Designing a minibinder against a bacterial corrinoid adenosyltransferase

Target sequence: MRTFNKKGDQGETSLLYGGRVPKSSPRPQAYGVVDEAMSALGLARALATKPRVKEMALQVEKELSTLCAELATDGDHYAQLKAHDWIITEEMVNRLESWIDELEARTEMPKEFVLPGATVASGALDLARSIIRRAERQTVVLWRRKMIHNQHTLSYLNRAADLVFTMARYEESGH

Starting binder: MVNEDKSFDALLEFLEDIVSYLEKTEDDEEALEIAKEVIEEAKELSKGEKPDAYAIMYSFLRRIQ

This is the structural model for those sequences.
Amino acid sequence: MRTFNKKGDQGETSLLYGGRVPKSSPRPQAYGVVDEAMSALGLARALATKPRVKEMALQVEKELSTLCAELATDGDHYAQLKAHDWIITEEMVNRLESWIDELEARTEMPKEFVLPGATVASGALDLARSIIRRAERQTVVLWRRKMIHNQHTLSYLNRAADLVFTMARYEESGH
Amino acid sequence: MVNEDKSFDALLEFLEDIVSYLEKTEDDEEALEIAKEVIEEAKELSKGEKPDAYAIMYSFLRRIQ
Repeated sequence: MRTFNKKGDQGETSLLYGGRVPKSSPRPQAYGVVDEAMSALGLARALATKPRVKEMALQVEKELSTLCAELATDGDHYAQLKAHDWIITEEMVNRLESWIDELEARTEMPKEFVLPGATVASGALDLARSIIRRAERQTVVLWRRKMIHNQHTLSYLNRAADLVFTMARYEESGH
Repeated sequence: MVNEDKSFDALLEFLEDIVSYLEKTEDDEEALEIAKEVIEEAKELSKGEKPDAYAIMYSFLRRIQ
């Protein structure tokens, strides 16, 4: 299979159930940043030294893939997406919260302001965190335009940034 | 979804649903061609260890962009 097919060379892209939209339109802008966040988190996962950080990063990548599909789905097809359970759920958000609690129990959280870069791995995690925040801003655009109706997508991205912050602190702790 | 990864079979069922819709509407041949390619590749690879469902979906999303 070839890596490329040239079908996007005219500045348009397909949504999940088809239909051509400009690459600059709100849906591609949002799921494009989610894709970027997945890539940054993948880099962080490859660099991470703590097994638990690798496990959490991988699971968040899978859930961000679910989110990409959800944001790439036009409102007319949301019921079909939901029928296949390919949406962000409240349980997914709750899991991120429980993981934050888990890592905080293992980590002395900073008493002062933190700058990224204590280690290569924690720096990569902080980069992924900032990209997740940008993905959140683009998803808010979809929400405000009434292009999505699942508020758990917003909660997920917000909480994922909190988790990745905590992962970075855990990764750089306890030599 | 409570801590369980999507199965390979569930993902294929989802992609086949997408293909069925695209065949019916006939207005996005690019997406249809890509969906069929992804399904064929996934089925061929599944003769060994079944590919990860999220990796398959990610591949589809990347290719239709």

All structures and outcomes here are model predictions, and none has been checked by experiment.

Trial 1. Are K6Y and F14L together predicted to make the starting design a weaker binder? Result: No, a stronger one, and both swaps enter the parent sequence, the best design so far. Binder loop residue K6 hydrogen-bonds to the backbone of target H84 and D85; Y6 keeps the H84 bond and still lies against target W86. In binder helix 1, L14 retains the phenylalanine's contacts with target L81, H84 and W86 but leaves Y17. Some polar contacts elsewhere also disappear, so the contacts do not explain the gain, and neither swap can be credited alone.

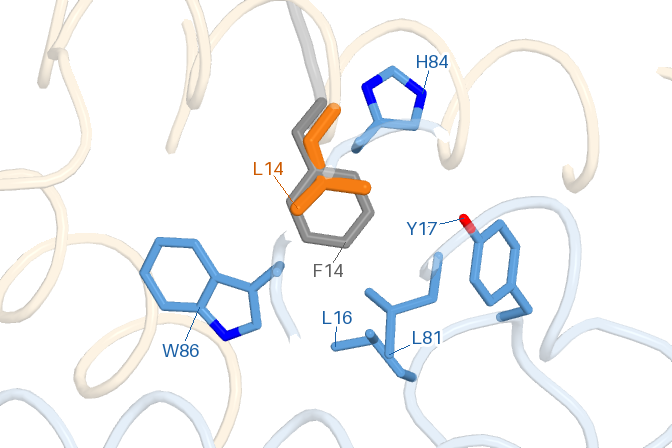
F14L near target L16, Y17, L81, H84 and W86, with the old side chain gray, the new one orange and target residues blue. The close-ups each come from a single predicted structure, whose polar contacts are dashed; only those that persist from model to model count as bonds in the text.

Trial 2. Is the binder predicted to be worse than the parent sequence after E4G, L11V and Y58M? Result: No, it is expected to bind better, and all three swaps are kept. Binder position 4 has no lasting contact either way, and V11 meets target W86 as leucine does. In binder helix 3, Y58 hydrogen-bonds to target D35 and touches M38, whereas M58 rests against target M38, S65 and C68. Binder Y6 also moves its backbone bond from target H84 to D85. Flexible methionine may fit this surface better than a rigid ring, though no swap is isolated.

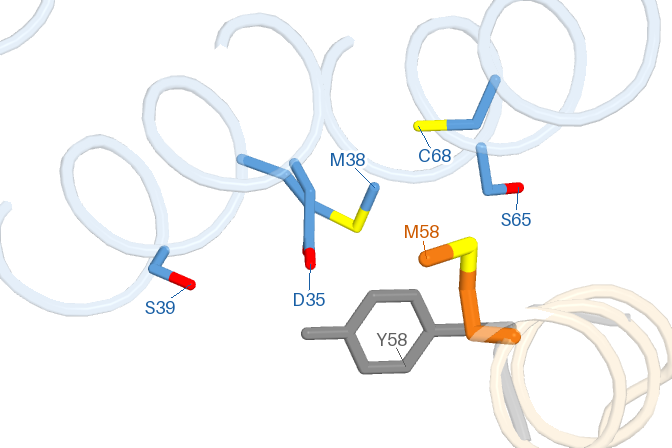
Y58M with target D35, M38, S39, S65 and C68.

Trial 3. Should the E13A variant be considered a predicted downgrade from the parent sequence? Result: No, essentially a lateral move, and it is not kept. In binder helix 1, glutamate and alanine alike only graze target H84, so removing the charge probably costs little.

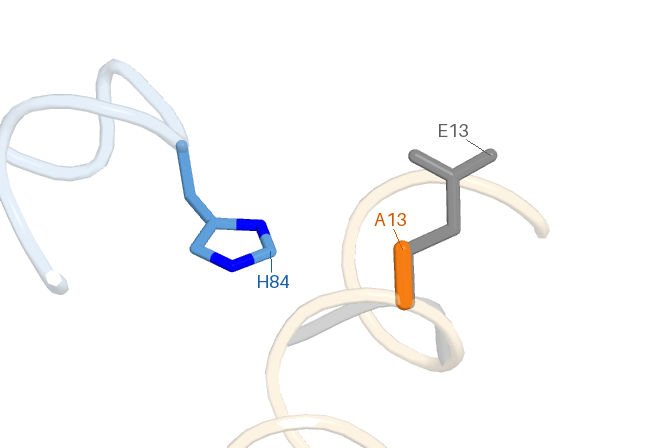
E13A beside target H84.

Trial 4. Is predicted binding diminished in the Y21T variant? Result: No; it is enhanced, and T21 joins the parent sequence. Y21, in binder helix 1, lies against target Y17 and H77 and hydrogen-bonds to H77. Threonine keeps the Y17 contact and bonds to target Q80 instead. Binder D17 now also bonds to target Q80, and binder L22 reaches target Y17. The smaller side chain may let the helix settle closer while still supplying a hydroxyl.

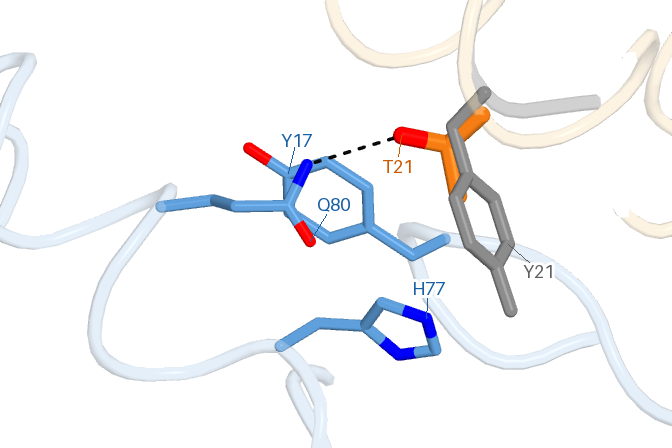
Y21T with target Y17, H77 and Q80.

Trial 5. Is complex formation predicted to be favoured or disfavoured by Y54L? Result: Disfavoured, so the parent sequence keeps Y54. This tyrosine in binder helix 3 rests against target K62. Leucine keeps that contact and adds target W86, while binder D17 stops packing against target H84. The contacts give no clear cause, but leucine may be a poor substitute for a long, flat side chain with a polar tip.

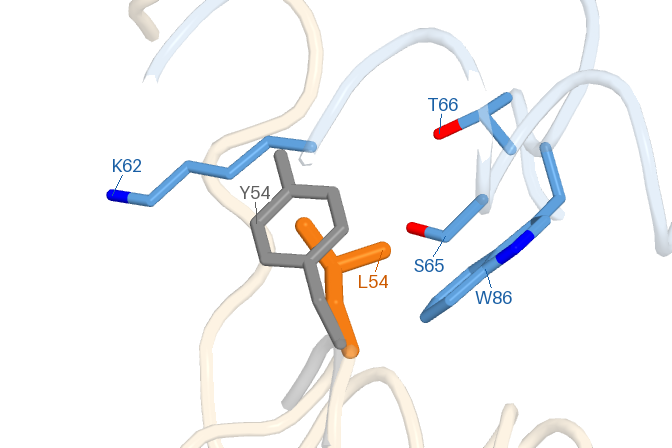
Y54L with target K62, S65, T66 and W86.

Trial 6. Does the variant with E13R, L61M and Q65F gain or lose predicted affinity compared with the parent sequence? Result: Neither; it is roughly conserved, and the swaps are set aside. Binder R13 still only brushes target H84, and M61 covers target L16, C68 and A69 as leucine does. At the binder's C-terminus, the loosely engaged glutamine becomes a phenylalanine that meets target Y31, C68 and A72 and makes a backbone hydrogen bond with T13. However, binder M57 loses target A69 and binder M58 loses target C68, so gains and losses may cancel.

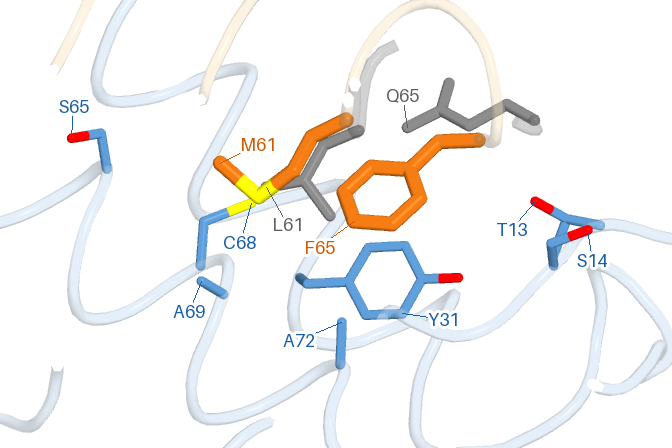
Q65F and L61M with target T13, S14, Y31, S65, C68, A69 and A72.

Trial 7. Is E30D predicted to weaken the binder? Result: No, modelled binding is about unchanged, and E30 stays. In binder helix 2, glutamate lies against target K7, and the shorter aspartate adds a salt bridge to it. Such a charge pair may bring little because both partners interact well with water when apart.

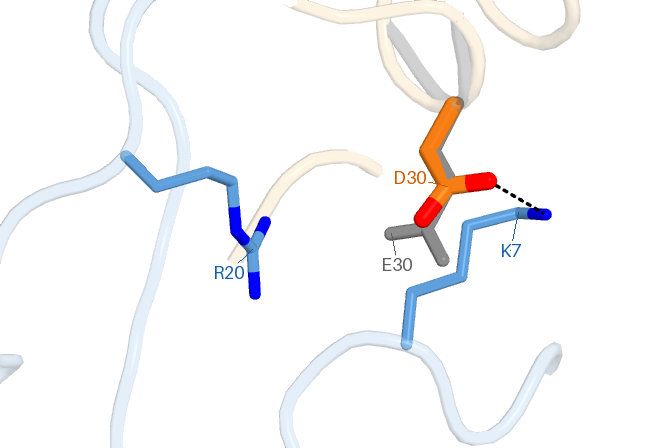
E30D with target K7 and R20.

Trial 8. Is the binder expected to be worse than the parent sequence after Y54F? Result: Yes, it is predicted to bind far worse, and the swap is dropped. Binder Y54 lies against target K62, but with phenylalanine no reliable bound arrangement emerges, so new contacts cannot be described. Only the hydroxyl is removed, which suggests that it matters, although it shows no steady hydrogen bond to the target in the parent sequence.

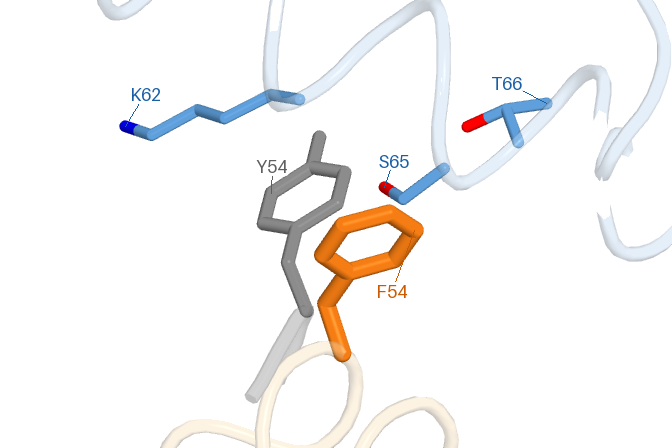
Y54F with target K62, S65 and T66.

Trial 9. Do the predictions make D5N a downgrade from the parent sequence? Result: No, a sideways move, which is not adopted. D5, in the binder's N-terminal loop, forms a salt bridge with target K62. Neutral asparagine gives this up and hydrogen-bonds to target Q59. Either the new bond compensates or the salt bridge contributes little.

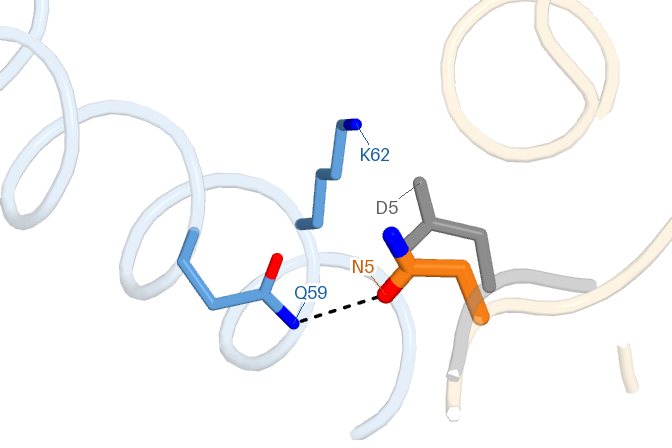
D5N with target Q59 and K62.

Trial 10. Is modelled binding diminished in the D5A variant? Result: No, it is essentially undiminished, and the parent sequence stays as it is. Binder A5 loses the salt bridge to target K62 and makes no lasting contact in its place. With no replacement bond to compensate, this suggests that the salt bridge is dispensable.

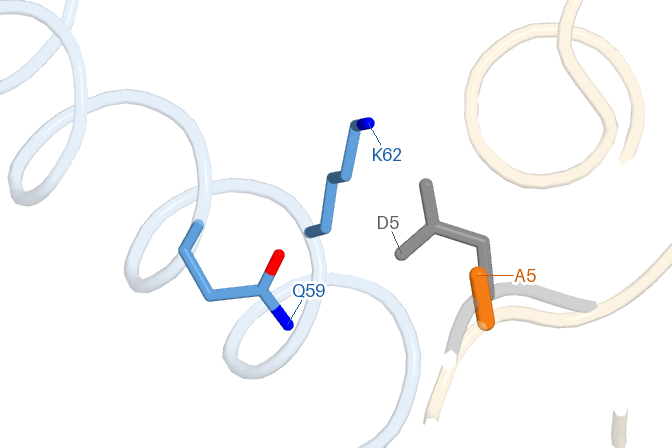
D5A with target Q59 and K62.

Trial 11. Do the predictions favour or disfavour complex formation with Y54H? Result: They strongly disfavour it, and Y54 remains. Binder H54 trades the contact with target K62 for hydrogen bonds to target S65 and T66, while binder I34 loses target K7. Leucine, phenylalanine and histidine all fall short here, so the site may need tyrosine's particular combination of ring, reach and hydroxyl.

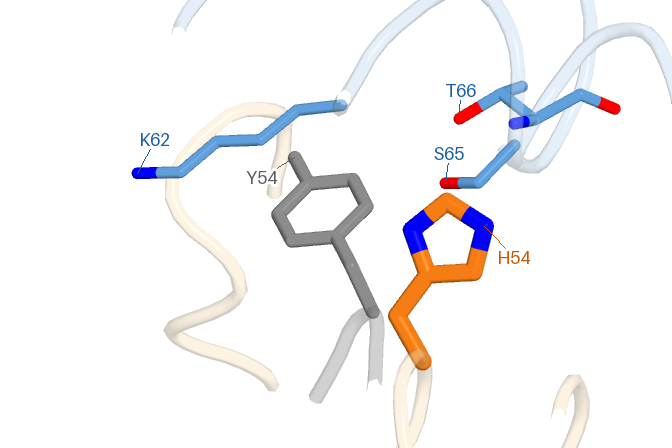
Y54H with target K62, S65 and T66.

Trial 12. Does the Q65H variant gain or lose predicted affinity relative to the parent sequence? Result: It loses a great deal and is discarded. Binder Q65 only skims the target around T13 and Y31, whereas histidine hydrogen-bonds to T13 and lies against Y31. Elsewhere, binder E30 gains target N5, binder D5 loses its salt bridge to target K62, and binder I34 leaves target K7. These shifts do not explain so large a drop. Nor does ring bulk alone, since phenylalanine is tolerated here alongside the other swaps of trial 6.

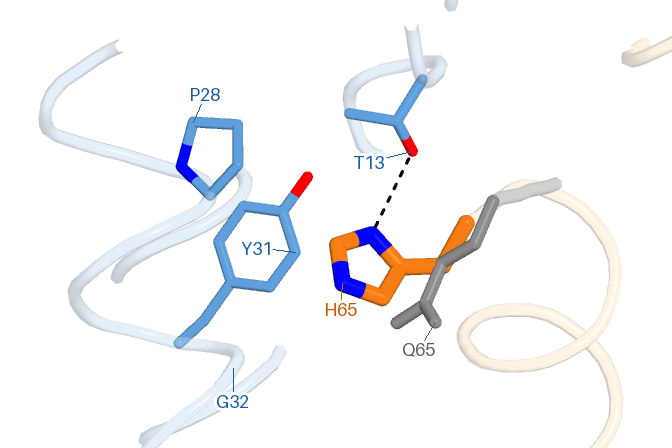
Q65H with target T13, P28, Y31 and G32.

Trial 13. Is L61I predicted to make this a weaker binder? Result: No, expected binding is about the same, and L61 is retained. In binder helix 3, both isomers cover target L16, C68 and A69. Together with methionine in trial 6, this suggests that the patch accepts medium-sized nonpolar side chains of different shapes.

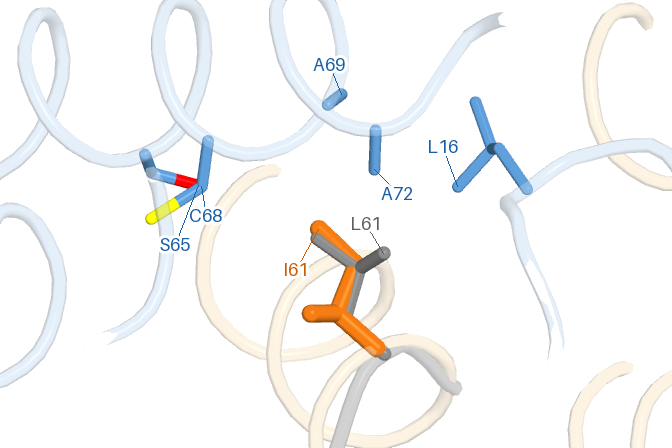
L61I with target L16, S65, C68, A69 and A72.

Trial 14. Is the binder predicted to be worse than the parent sequence after T21V, E41K and F60L? Result: Yes, far worse, and none of the swaps is kept. The variant has no dependable modelled placement, so only the old contacts can guide us. Valine lacks the hydroxyl with which binder T21 bonds to target Q80. E41K reverses a charge in binder helix 2 that hardly meets target M1, and F60L removes a ring in binder helix 3 that rests on target L16. Any of these could contribute, including through the binder's own fold.

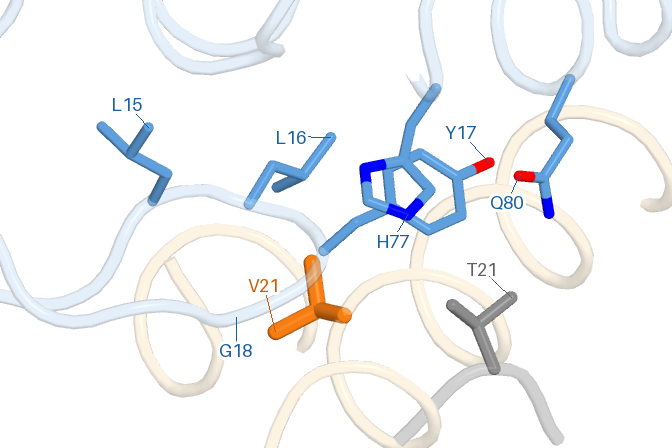
T21V, laid onto the parent sequence's pose, with target L15, L16, Y17, G18, H77 and Q80.

Trial 15. Should D28N count as a predicted downgrade from the parent sequence? Result: No, it is about level, and D28 stays. In the loop after binder helix 1, asparagine preserves the contact with target G18 and the hydrogen bond to the G19 backbone, but loses the bond to target S14. Binder I34 also leaves target K7. The similar shape appears sufficient without the negative charge.

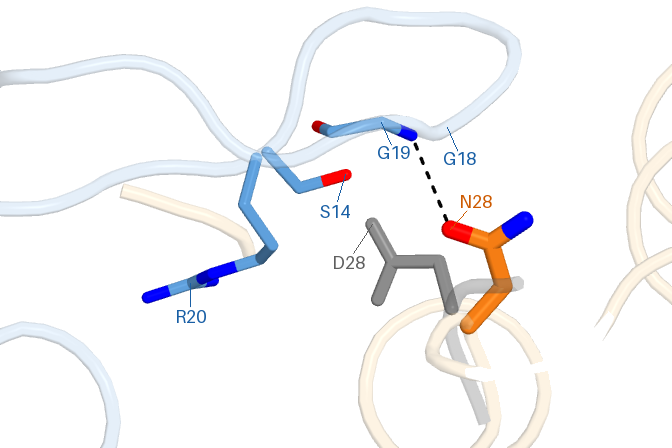
D28N with target S14, G18, G19 and R20.

Trial 16. Is predicted binding diminished in the variant with Y6K and V11I? Result: No, it is about the same, and neither swap is adopted. Binder K6 gives up the tyrosine's packing on target T66 and D85, but keeps W86 and hydrogen-bonds to the backbone of H84 as well as D85. Binder I11 meets target W86 as valine does, and binder Y54 gains a backbone hydrogen bond with target S65. Both combinations seem to cover W86 adequately.

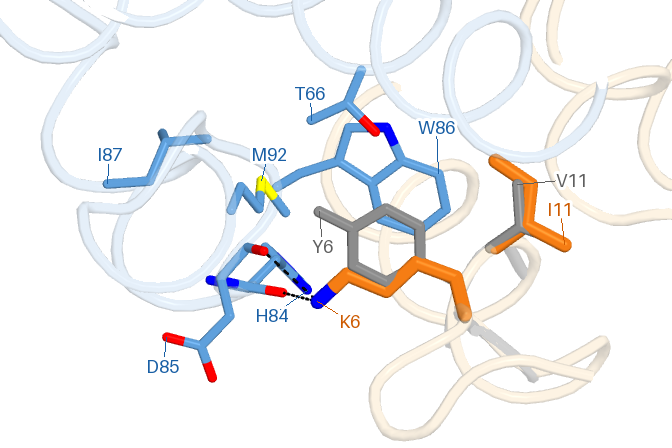
Y6K and V11I with target T66, H84, D85, W86, I87 and M92.

The best design overall is the parent sequence from trial 4, carrying E4G, K6Y, L11V, F14L, Y21T and Y58M. Its modelled interface is confident, and it is predicted to bind far better than the starting design.

Final binder: MVNGDYSFDAVLELLEDIVSTLEKTEDDEEALEIAKEVIEEAKELSKGEKPDAYAIMMSFLRRIQ

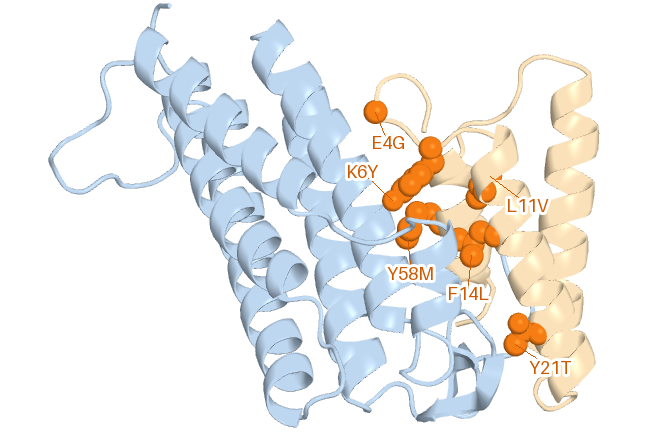
The final complex, with the target pale blue, the binder pale orange and side chains that differ from the start as orange spheres.

For this target, the predictions favour nonpolar cover in two areas. Binder Y6, V11, L14 and M57 gather around target W86, while binder I18, M57, M58, F60 and L61 cover the surface formed by target L16, M38, C68 and A69. Medium-sized nonpolar side chains suit binder positions 11, 14, 58 and 61, although only position 61 is varied alone.

Among polar contacts, the predictions favour a small hydroxyl-bearing residue at binder position 21, facing target Q80, beside binder D17, which bonds to target Y17, Q80 and H84. The final model also pairs binder R62 with target D35 and holds binder R63 and I64 to target N5, T13 and S14 through backbone hydrogen bonds, though no trial varies these residues.

The clearest predicted requirement is tyrosine at binder position 54, against target K62. Leucine, phenylalanine or histidine there, histidine at position 65, and the combination of T21V, E41K and F60L are best avoided. Binder positions 5, 13, 28 and 30 tolerate the swaps tried, and an extra hydrogen bond or salt bridge does not by itself signal better predicted binding.